The starting design is an antibody Fv that sits against the strands and adjoining loops of a Choice-of-anchor D domain-containing protein from Flavobacterium.

Target sequence: MVQSGFVSLPFTEDDSTTIEDVTSLTISNYGTTALTVSVNGVPRTVPAFNADIGVPFGSFNIPGDGTATAKLEIKFAFVGGTGNAILDYRKLIHPLNC

Starting design: VH: QVQLQESGPGLVKPSETLSLTCTVSGFSDSYYQIHWVRQAPGKGLEWLGVIYWRGRTRYNTPFTSRLTISVDTSKNQFSLKLSSVTAADTAVYYCARSHSKAFDHWGQGTLVTVSS VL: EIVLTQSPDFQSVTPKEKVTITCRASQSVFHLLHWYQQKPDQSPKLLIKHISESVSGIPSRFSGSGSGTDFTLTINSLEAEDAATYYCQQRFGFLATFGQGTKLEIK

This is the structural model for those sequences.
Amino acid sequence: MVQSGFVSLPFTEDDSTTIEDVTSLTISNYGTTALTVSVNGVPRTVPAFNADIGVPFGSFNIPGDGTATAKLEIKFAFVGGTGNAILDYRKLIHPLNC
Amino acid sequence: QVQLQESGPGLVKPSETLSLTCTVSGFSDSYYQIHWVRQAPGKGLEWLGVIYWRGRTRYNTPFTSRLTISVDTSKNQFSLKLSSVTAADTAVYYCARSHSKAFDHWGQGTLVTVSS
Amino acid sequence: EIVLTQSPDFQSVTPKEKVTITCRASQSVFHLLHWYQQKPDQSPKLLIKHISESVSGIPSRFSGSGSGTDFTLTINSLEAEDAATYYCQQRFGFLATFGQGTKLEIK
Repeated sequence: MVQSGFVSLPFTEDDSTTIEDVTSLTISNYGTTALTVSVNGVPRTVPAFNADIGVPFGSFNIPGDGTATAKLEIKFAFVGGTGNAILDYRKLIHPLNC
Repeated sequence: QVQLQESGPGLVKPSETLSLTCTVSGFSDSYYQIHWVRQAPGKGLEWLGVIYWRGRTRYNTPFTSRLTISVDTSKNQFSLKLSSVTAADTAVYYCARSHSKAFDHWGQGTLVTVSS
Repeated sequence: EIVLTQSPDFQSVTPKEKVTITCRASQSVFHLLHWYQQKPDQSPKLLIKHISESVSGIPSRFSGSGSGTDFTLTINSLEAEDAATYYCQQRFGFLATFGQGTKLEIK
């Protein structure tokens, strides 16, 4: 029996997290400052929301592949050191069934 | 691997400044945070404040006027200064590392007694 | 201020029994609810993070659950070495608060 969990972690300052058994994730930047996320050392820019010119909030996602899990080290770097982002991820829950 | 160790004088006179150092070893990731927590004898844990890797600090509301947390990155040392102490500040003082929003490593703690 | 209220304050328990400790938050703390164990004259030790996530080096008899404002730490088969004080902690934003603690003693 395989179970799937959901975890939501807000980030408002430069920070890091290591998450395990991850099947999918989304990082959403709801702030007005640009965000760089580094996932296992690979950087990605997540653009800031800008209502004045119609730029919606940016997101970065790793969709699930249905079978694999990952251990991810994620670093959040906001321009200016503060911001407003949310990490949402799904994870595999390992029940005792052996 | 990650180790934290508090040090400083064990006895401080009332109205003086309590000054402690947390020496950290075993990690090179500059994204970690260092927190200070204290525990009065027989009481629970009380969060004092945090310093982030870029030097930003946040203090618990009752301590904003008396507390200073700083870092010397060349020595991997974090300092706590609490001014105008009273007997109510007698406690074991801990430093702790935050990772993934949890305090996953703690120093051994150091008892500071405020007494004349 | 987010207040965490633990229950019970104290419990005398028998080895091998299941033990349950509760923590209630005055408002939602997202998944930022953690559990710590503190043995006499020792530093606290992280047991469970983010409500229910296991921590490396922690025996599998420790588990966490909960949602909203109600959270539970469970010890499925108590061992004598589990005699300690247990604290829940929230870490919403940059502030942290701890519950008042629950002391477990062995009968």

Numbering is sequential along each chain, and binder residues are labelled heavy or light. The heavy CDRs surround the target's acidic Glu13, Asp14 and Asp15, with CDR-H1 reaching over to Lys75 and CDR-H3 running alongside Ser16 to Thr18. The light chain covers the more hydrophobic stretch from target Phe6 to Pro10. All structures and effects described here come from computational prediction, not from measurement. Each design is compared with the reference, meaning the best design up to that point.

The first design changes heavy Tyr52 to Leu in CDR-H2, where the tyrosine rests against target Glu13. Once this change is made, the binder is predicted to grip about as tightly as the reference, so Tyr stays. Leucine lies against Glu13 too, which suggests that this contact does not need an aromatic ring.

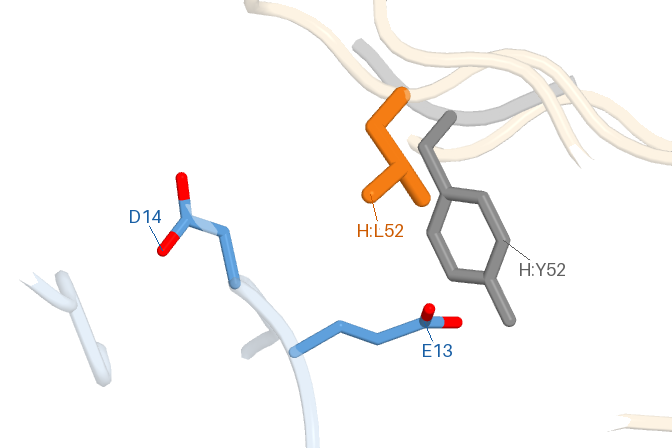
Heavy Tyr52 to Leu beside target Glu13 and Asp14, with the old side chain gray, the new one orange and target residues blue. Here and below, any dashes link polar atoms that lie close in one sampled model; a bond that most other predictions lack is treated as absent in the text.

In CDR-H1, the next design changes heavy Tyr31 to Trp. The tyrosine leans on target Lys75. According to the prediction, this makes the binder better at holding the target, and the change is kept. Tryptophan still meets Lys75 and also covers target Asp15, Phe76 and Ala77. Its larger ring system probably helps by spanning two segments of the target.

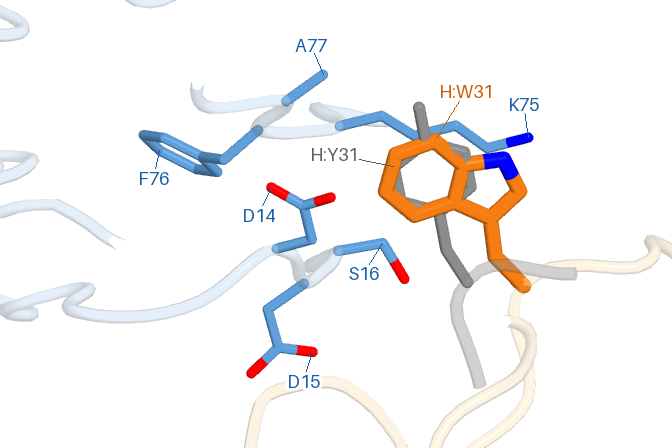
Heavy Tyr31 to Trp, with target Asp14 to Ser16 and Lys75 to Ala77.

Heavy Trp53 to Lys replaces a CDR-H2 ring lying against target Asp14 and Asp15. The Lys form is expected to grip about as tightly as the reference and is not adopted. Lysine finds no lasting partner despite the nearby acids, while heavy Arg54 picks up a hydrogen bond to the backbone of target Phe78 and heavy Arg56 reaches target Thr82. Gains and losses may simply cancel.

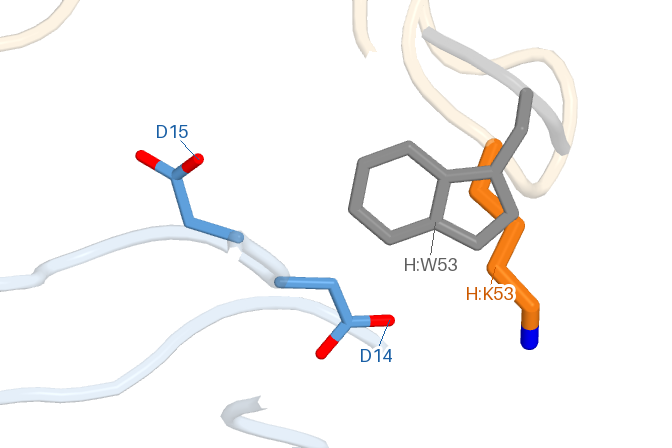
Heavy Trp53 to Lys, with target Asp14 and Asp15.

Heavy Lys101 to Gln alters a CDR-H3 residue that touches target Phe11 and forms a salt bridge with Asp15. With Gln introduced, predicted affinity rises, and this design becomes the reference. Glutamine gives up the salt bridge, stays against Phe11 and hydrogen-bonds to the backbone of target Pro10. A neutral amide may be cheaper to bury beside that ring than a charged amine.

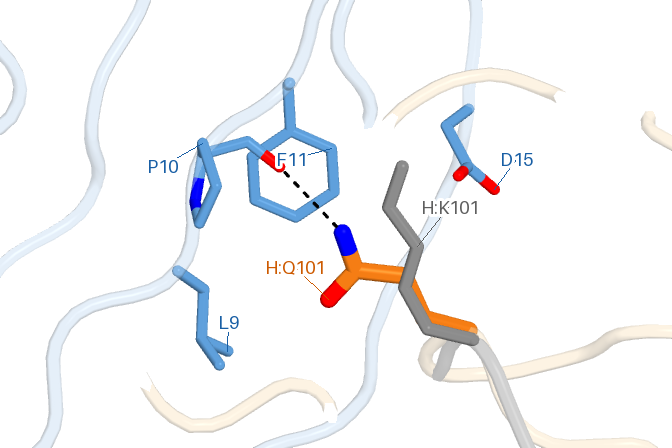
Heavy Lys101 to Gln among target Leu9, Pro10, Phe11 and Asp15.

At the same position, heavy Gln101 to Ile swaps the amide contacting target Pro10 and Phe11 for a branched hydrocarbon. Once it is in place, the modelled grip is far looser, so Gln stays. Isoleucine still touches Phe11, but its side chain cannot hydrogen-bond to Pro10. Taken with the lysine result, the site seems to prefer a group that is uncharged yet able to donate a hydrogen bond.

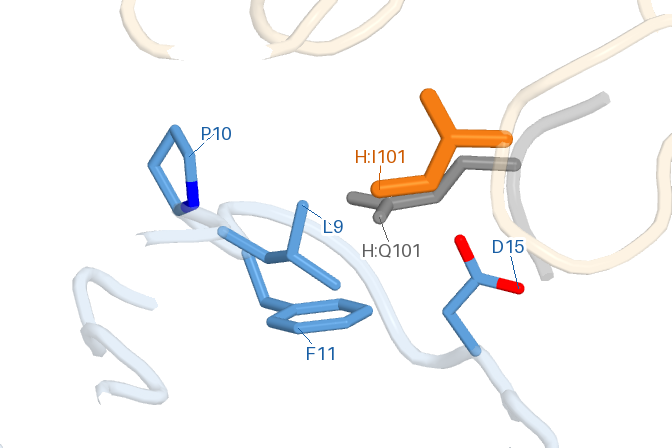
Heavy Gln101 to Ile among target Leu9, Pro10, Phe11 and Asp15.

The next design changes heavy Trp53 to Pro. In the current reference, the tryptophan only grazes target Asp14. The prediction has this binder holding the target better, and Pro is carried forward. Proline settles against Asp14, heavy Gln33 gains a hydrogen bond to that residue's backbone, and heavy His99 closes onto target Ser16 and Thr17. Since flexible lysine brings no benefit here, the gain may come from proline's compact shape or its restraint of the loop.

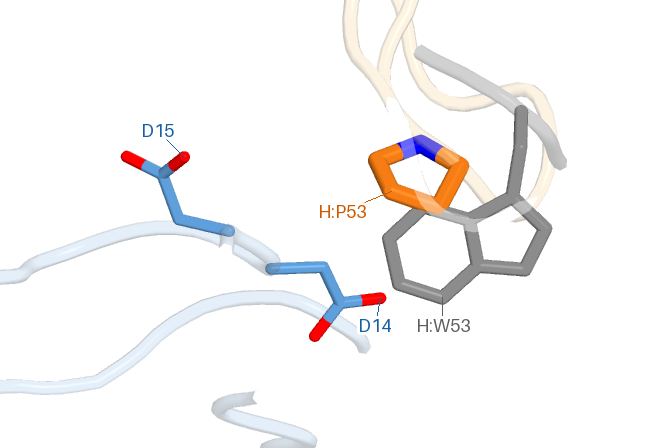
Heavy Trp53 to Pro, with target Asp14 and Asp15.

Next door, heavy Arg54 to Thr replaces a side chain that pairs with target Asp14 and hydrogen-bonds to the backbone of Phe78. The Thr form is predicted to grip far less tightly and is set aside. Threonine hardly reaches Asp14, and heavy Pro53 loses its contact there as well. Arginine's charge and length are probably what let it tie these two parts of the target together.

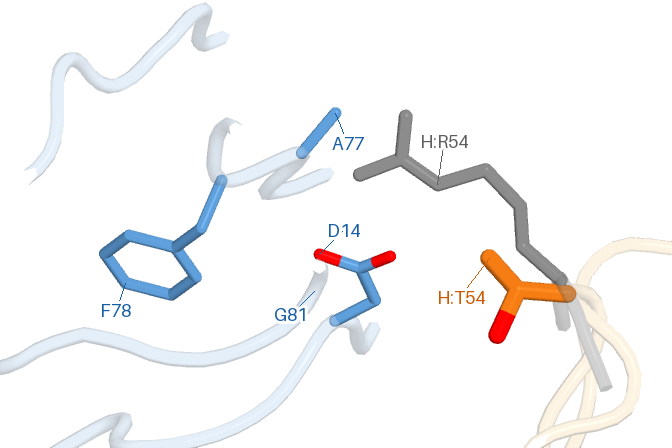
Heavy Arg54 to Thr, with target Asp14, Ala77, Phe78 and Gly81.

Over in CDR-L1, light His31 to Leu changes a residue that rests on target Val7 and hydrogen-bonds to the backbone of Ser8. With Leu introduced, computed affinity rises, and the change joins the reference. Leucine trades those contacts for one with target Leu9, while heavy Arg54 comes to lie against target Ala77. Hydrophobic contact between the leucines plausibly outweighs the lost hydrogen bond.

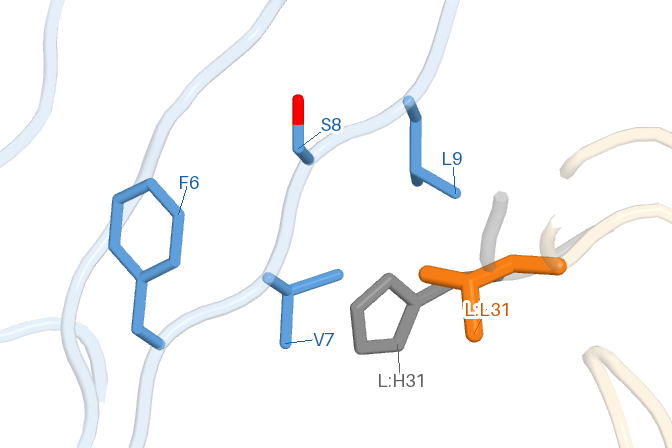
Light His31 to Leu alongside target Phe6, Val7, Ser8 and Leu9.

Heavy Trp31 to Gln revisits CDR-H1. By now the tryptophan covers target Asp14, Ser16, Lys75 and Ala77, hydrogen-bonds to the Asp15 backbone, and bonds to Ser16 through its own backbone. Once Gln is substituted, the binder is expected to grip far more loosely, so Trp remains. Glutamine keeps only the Lys75 contact, suggesting that a slim polar side chain cannot stand in for a broad ring.

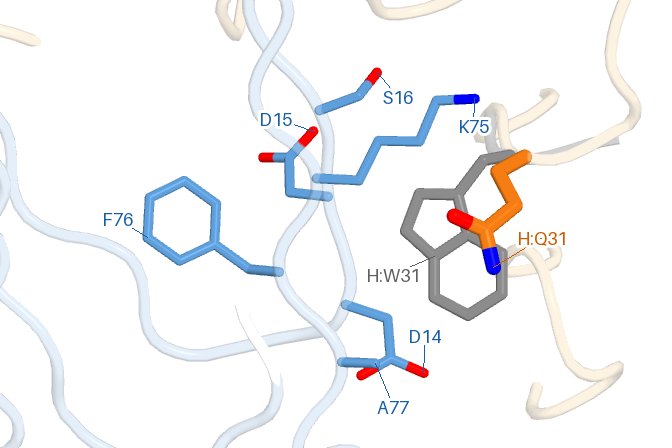
Heavy Trp31 to Gln, with target Asp14 to Ser16 and Lys75 to Ala77.

Heavy Tyr52 to Asn puts a small amide in place of the ring against target Glu13. According to the prediction, the binder becomes much worse at holding the target, and the change is dropped. Asparagine only brushes target Glu13, Asp14 and Gly81. Heavy Arg56 also loses its salt bridge to Glu13, and heavy Gln33 its hydrogen bond to target Asp15. Given that leucine is tolerated in the starting design, nonpolar bulk looks like the requirement.

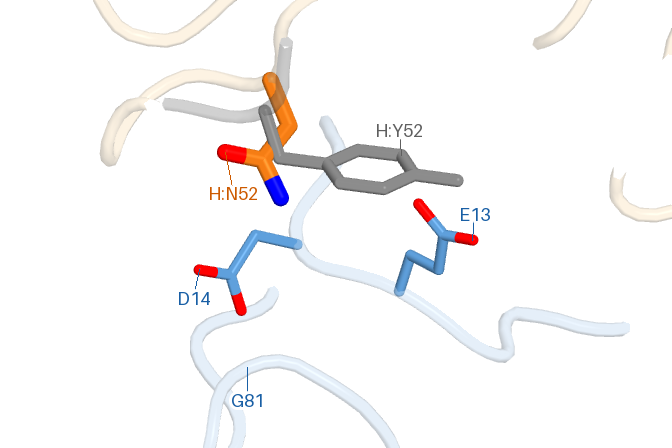
Heavy Tyr52 to Asn, with target Glu13, Asp14 and Gly81.

Heavy Arg54 to Thr comes up again, now in a reference carrying light Leu31, where the arginine contacts target Ala77 as well as Asp14 and Phe78. The Thr form grips less tightly in the prediction, and Arg is retained. Threonine again makes only glancing contact with Asp14, and heavy Pro53 again slips off it. The likely cause is the same loss of reach and charge.

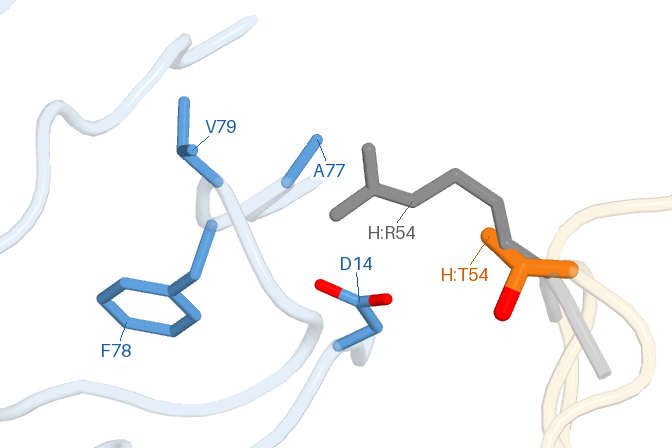
Heavy Arg54 to Thr, with target Asp14, Ala77, Phe78 and Val79.

Heavy Trp31 to Phe puts a smaller aromatic where tryptophan spans the target segments around Asp14 and Lys75. With Phe introduced, predicted affinity holds about steady, and the reference keeps Trp. Phenylalanine covers target Asp14, Asp15, Lys75, Phe76 and Ala77, and its backbone still bonds to Ser16. The hydrogen bond to the Asp15 backbone is gone, so broad ring contact appears to matter more than that bond. The contacts do not explain why the similar tyrosine covers less in the starting design.

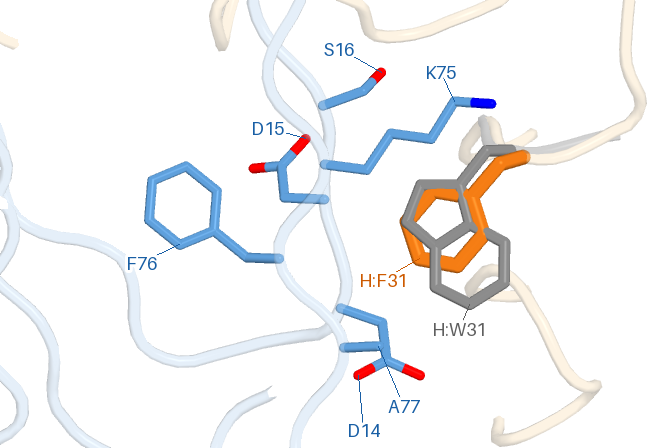
Heavy Trp31 to Phe, with target Asp14 to Ser16 and Lys75 to Ala77.

Heavy Gln33 to Thr changes a CDR-H1 residue that hydrogen-bonds to target Asp15 and the backbone of Asp14. Once this change is made, the computed grip is looser than that of the reference, so Gln stays. Threonine only skims both aspartates, and heavy Trp31 loses its backbone bond to target Ser16. Although polar, threonine is probably too short to make glutamine's bonds.

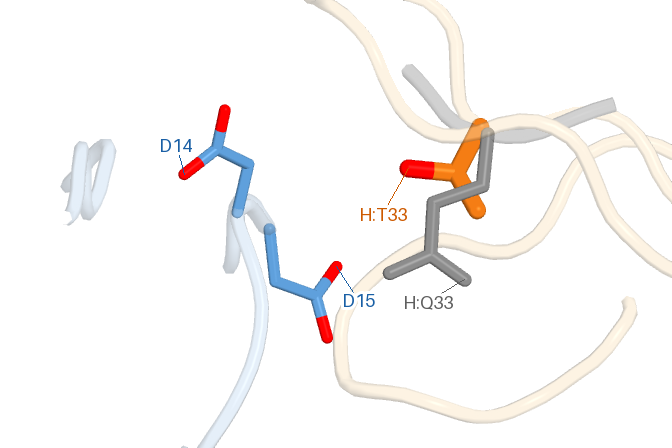
Heavy Gln33 to Thr, with target Asp14 and Asp15.

In CDR-L2, light His50 to Ile replaces a ring resting on target Leu9. The prediction makes this binder worse at holding the target, and His is kept. Isoleucine touches Leu9 too, but light Leu31 no longer does, and a new salt bridge from light Glu53 to target Lys91 apparently does not compensate. The branched side chain may disturb how its neighbours fit around Leu9.

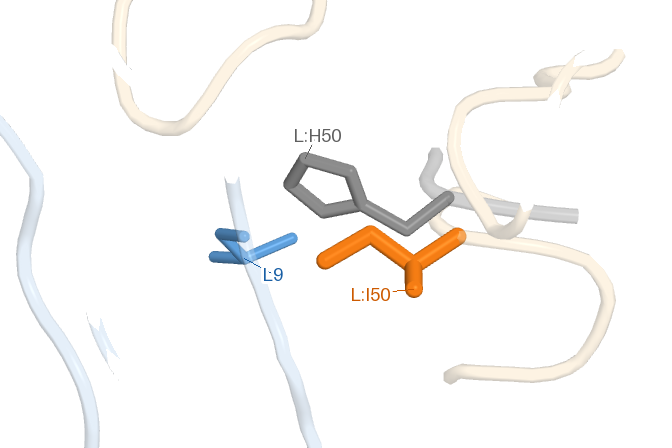
Light His50 to Ile beside target Leu9.

Heavy Asp29 to Ala changes the CDR-H1 residue that forms a salt bridge with target Lys75. The Ala form is predicted to grip about as tightly, leaving the reference as it is. Alanine has no consistent contact with the target. Heavy Trp31 loses some of its hold on target Asp14 to Ser16, while heavy Tyr32 and His99 gain contact with target Ser16 and Thr18, respectively. The salt bridge may be worth little, or these shifts may offset its loss.

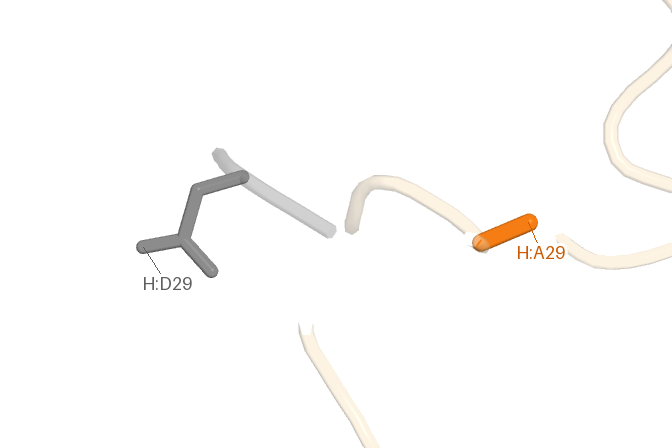
Heavy Asp29 to Ala, with the old binder overlaid on the new pose and no target residue near enough to draw.

The best design overall combines heavy Tyr31 to Trp, heavy Trp53 to Pro, heavy Lys101 to Gln and light His31 to Leu. It is predicted to hold the target far better than the starting design, and its interface is modelled with confidence.

Final design: VH: QVQLQESGPGLVKPSETLSLTCTVSGFSDSWYQIHWVRQAPGKGLEWLGVIYPRGRTRYNTPFTSRLTISVDTSKNQFSLKLSSVTAADTAVYYCARSHSQAFDHWGQGTLVTVSS VL: EIVLTQSPDFQSVTPKEKVTITCRASQSVFLLLHWYQQKPDQSPKLLIKHISESVSGIPSRFSGSGSGTDFTLTINSLEAEDAATYYCQQRFGFLATFGQGTKLEIK

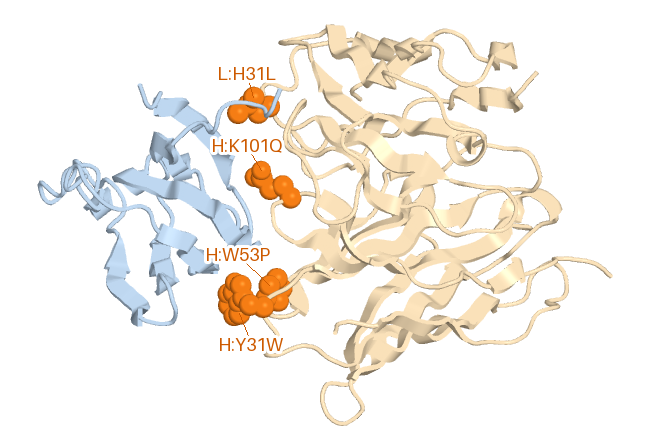
The whole final complex, with the target pale blue, the binder pale orange and the side chains that differ from the start as orange spheres.

For this target, the predictions favor a heavy chain that surrounds the acidic Glu13 to Asp15 stretch with side chains of the right reach and shape. That means a broad aromatic such as Trp or Phe at heavy 31, a long hydrogen-bonding Gln at heavy 33, bulk such as Tyr or Leu at heavy 52, compact Pro at heavy 53 and positively charged Arg at heavy 54. Beside target Pro10 and Phe11, neutral, polar Gln at heavy 101 is preferred to both Lys and Ile. Target Leu9 is best served by Leu at light 31 with His left at light 50. Heavy Arg56 and Arg58 pair with target Glu13, and heavy His99 and Ser100 bond along target Ser16 to Thr18, though no design tests those positions.

The predictions disfavor smaller polar replacements at heavy 31, 33, 52 and 54, and Ile at heavy 101 or light 50. They also argue against valuing all salt bridges alike: those from heavy Asp29 and Lys101 can be given up, whereas heavy Arg54, which also holds the target's backbone, is worth keeping.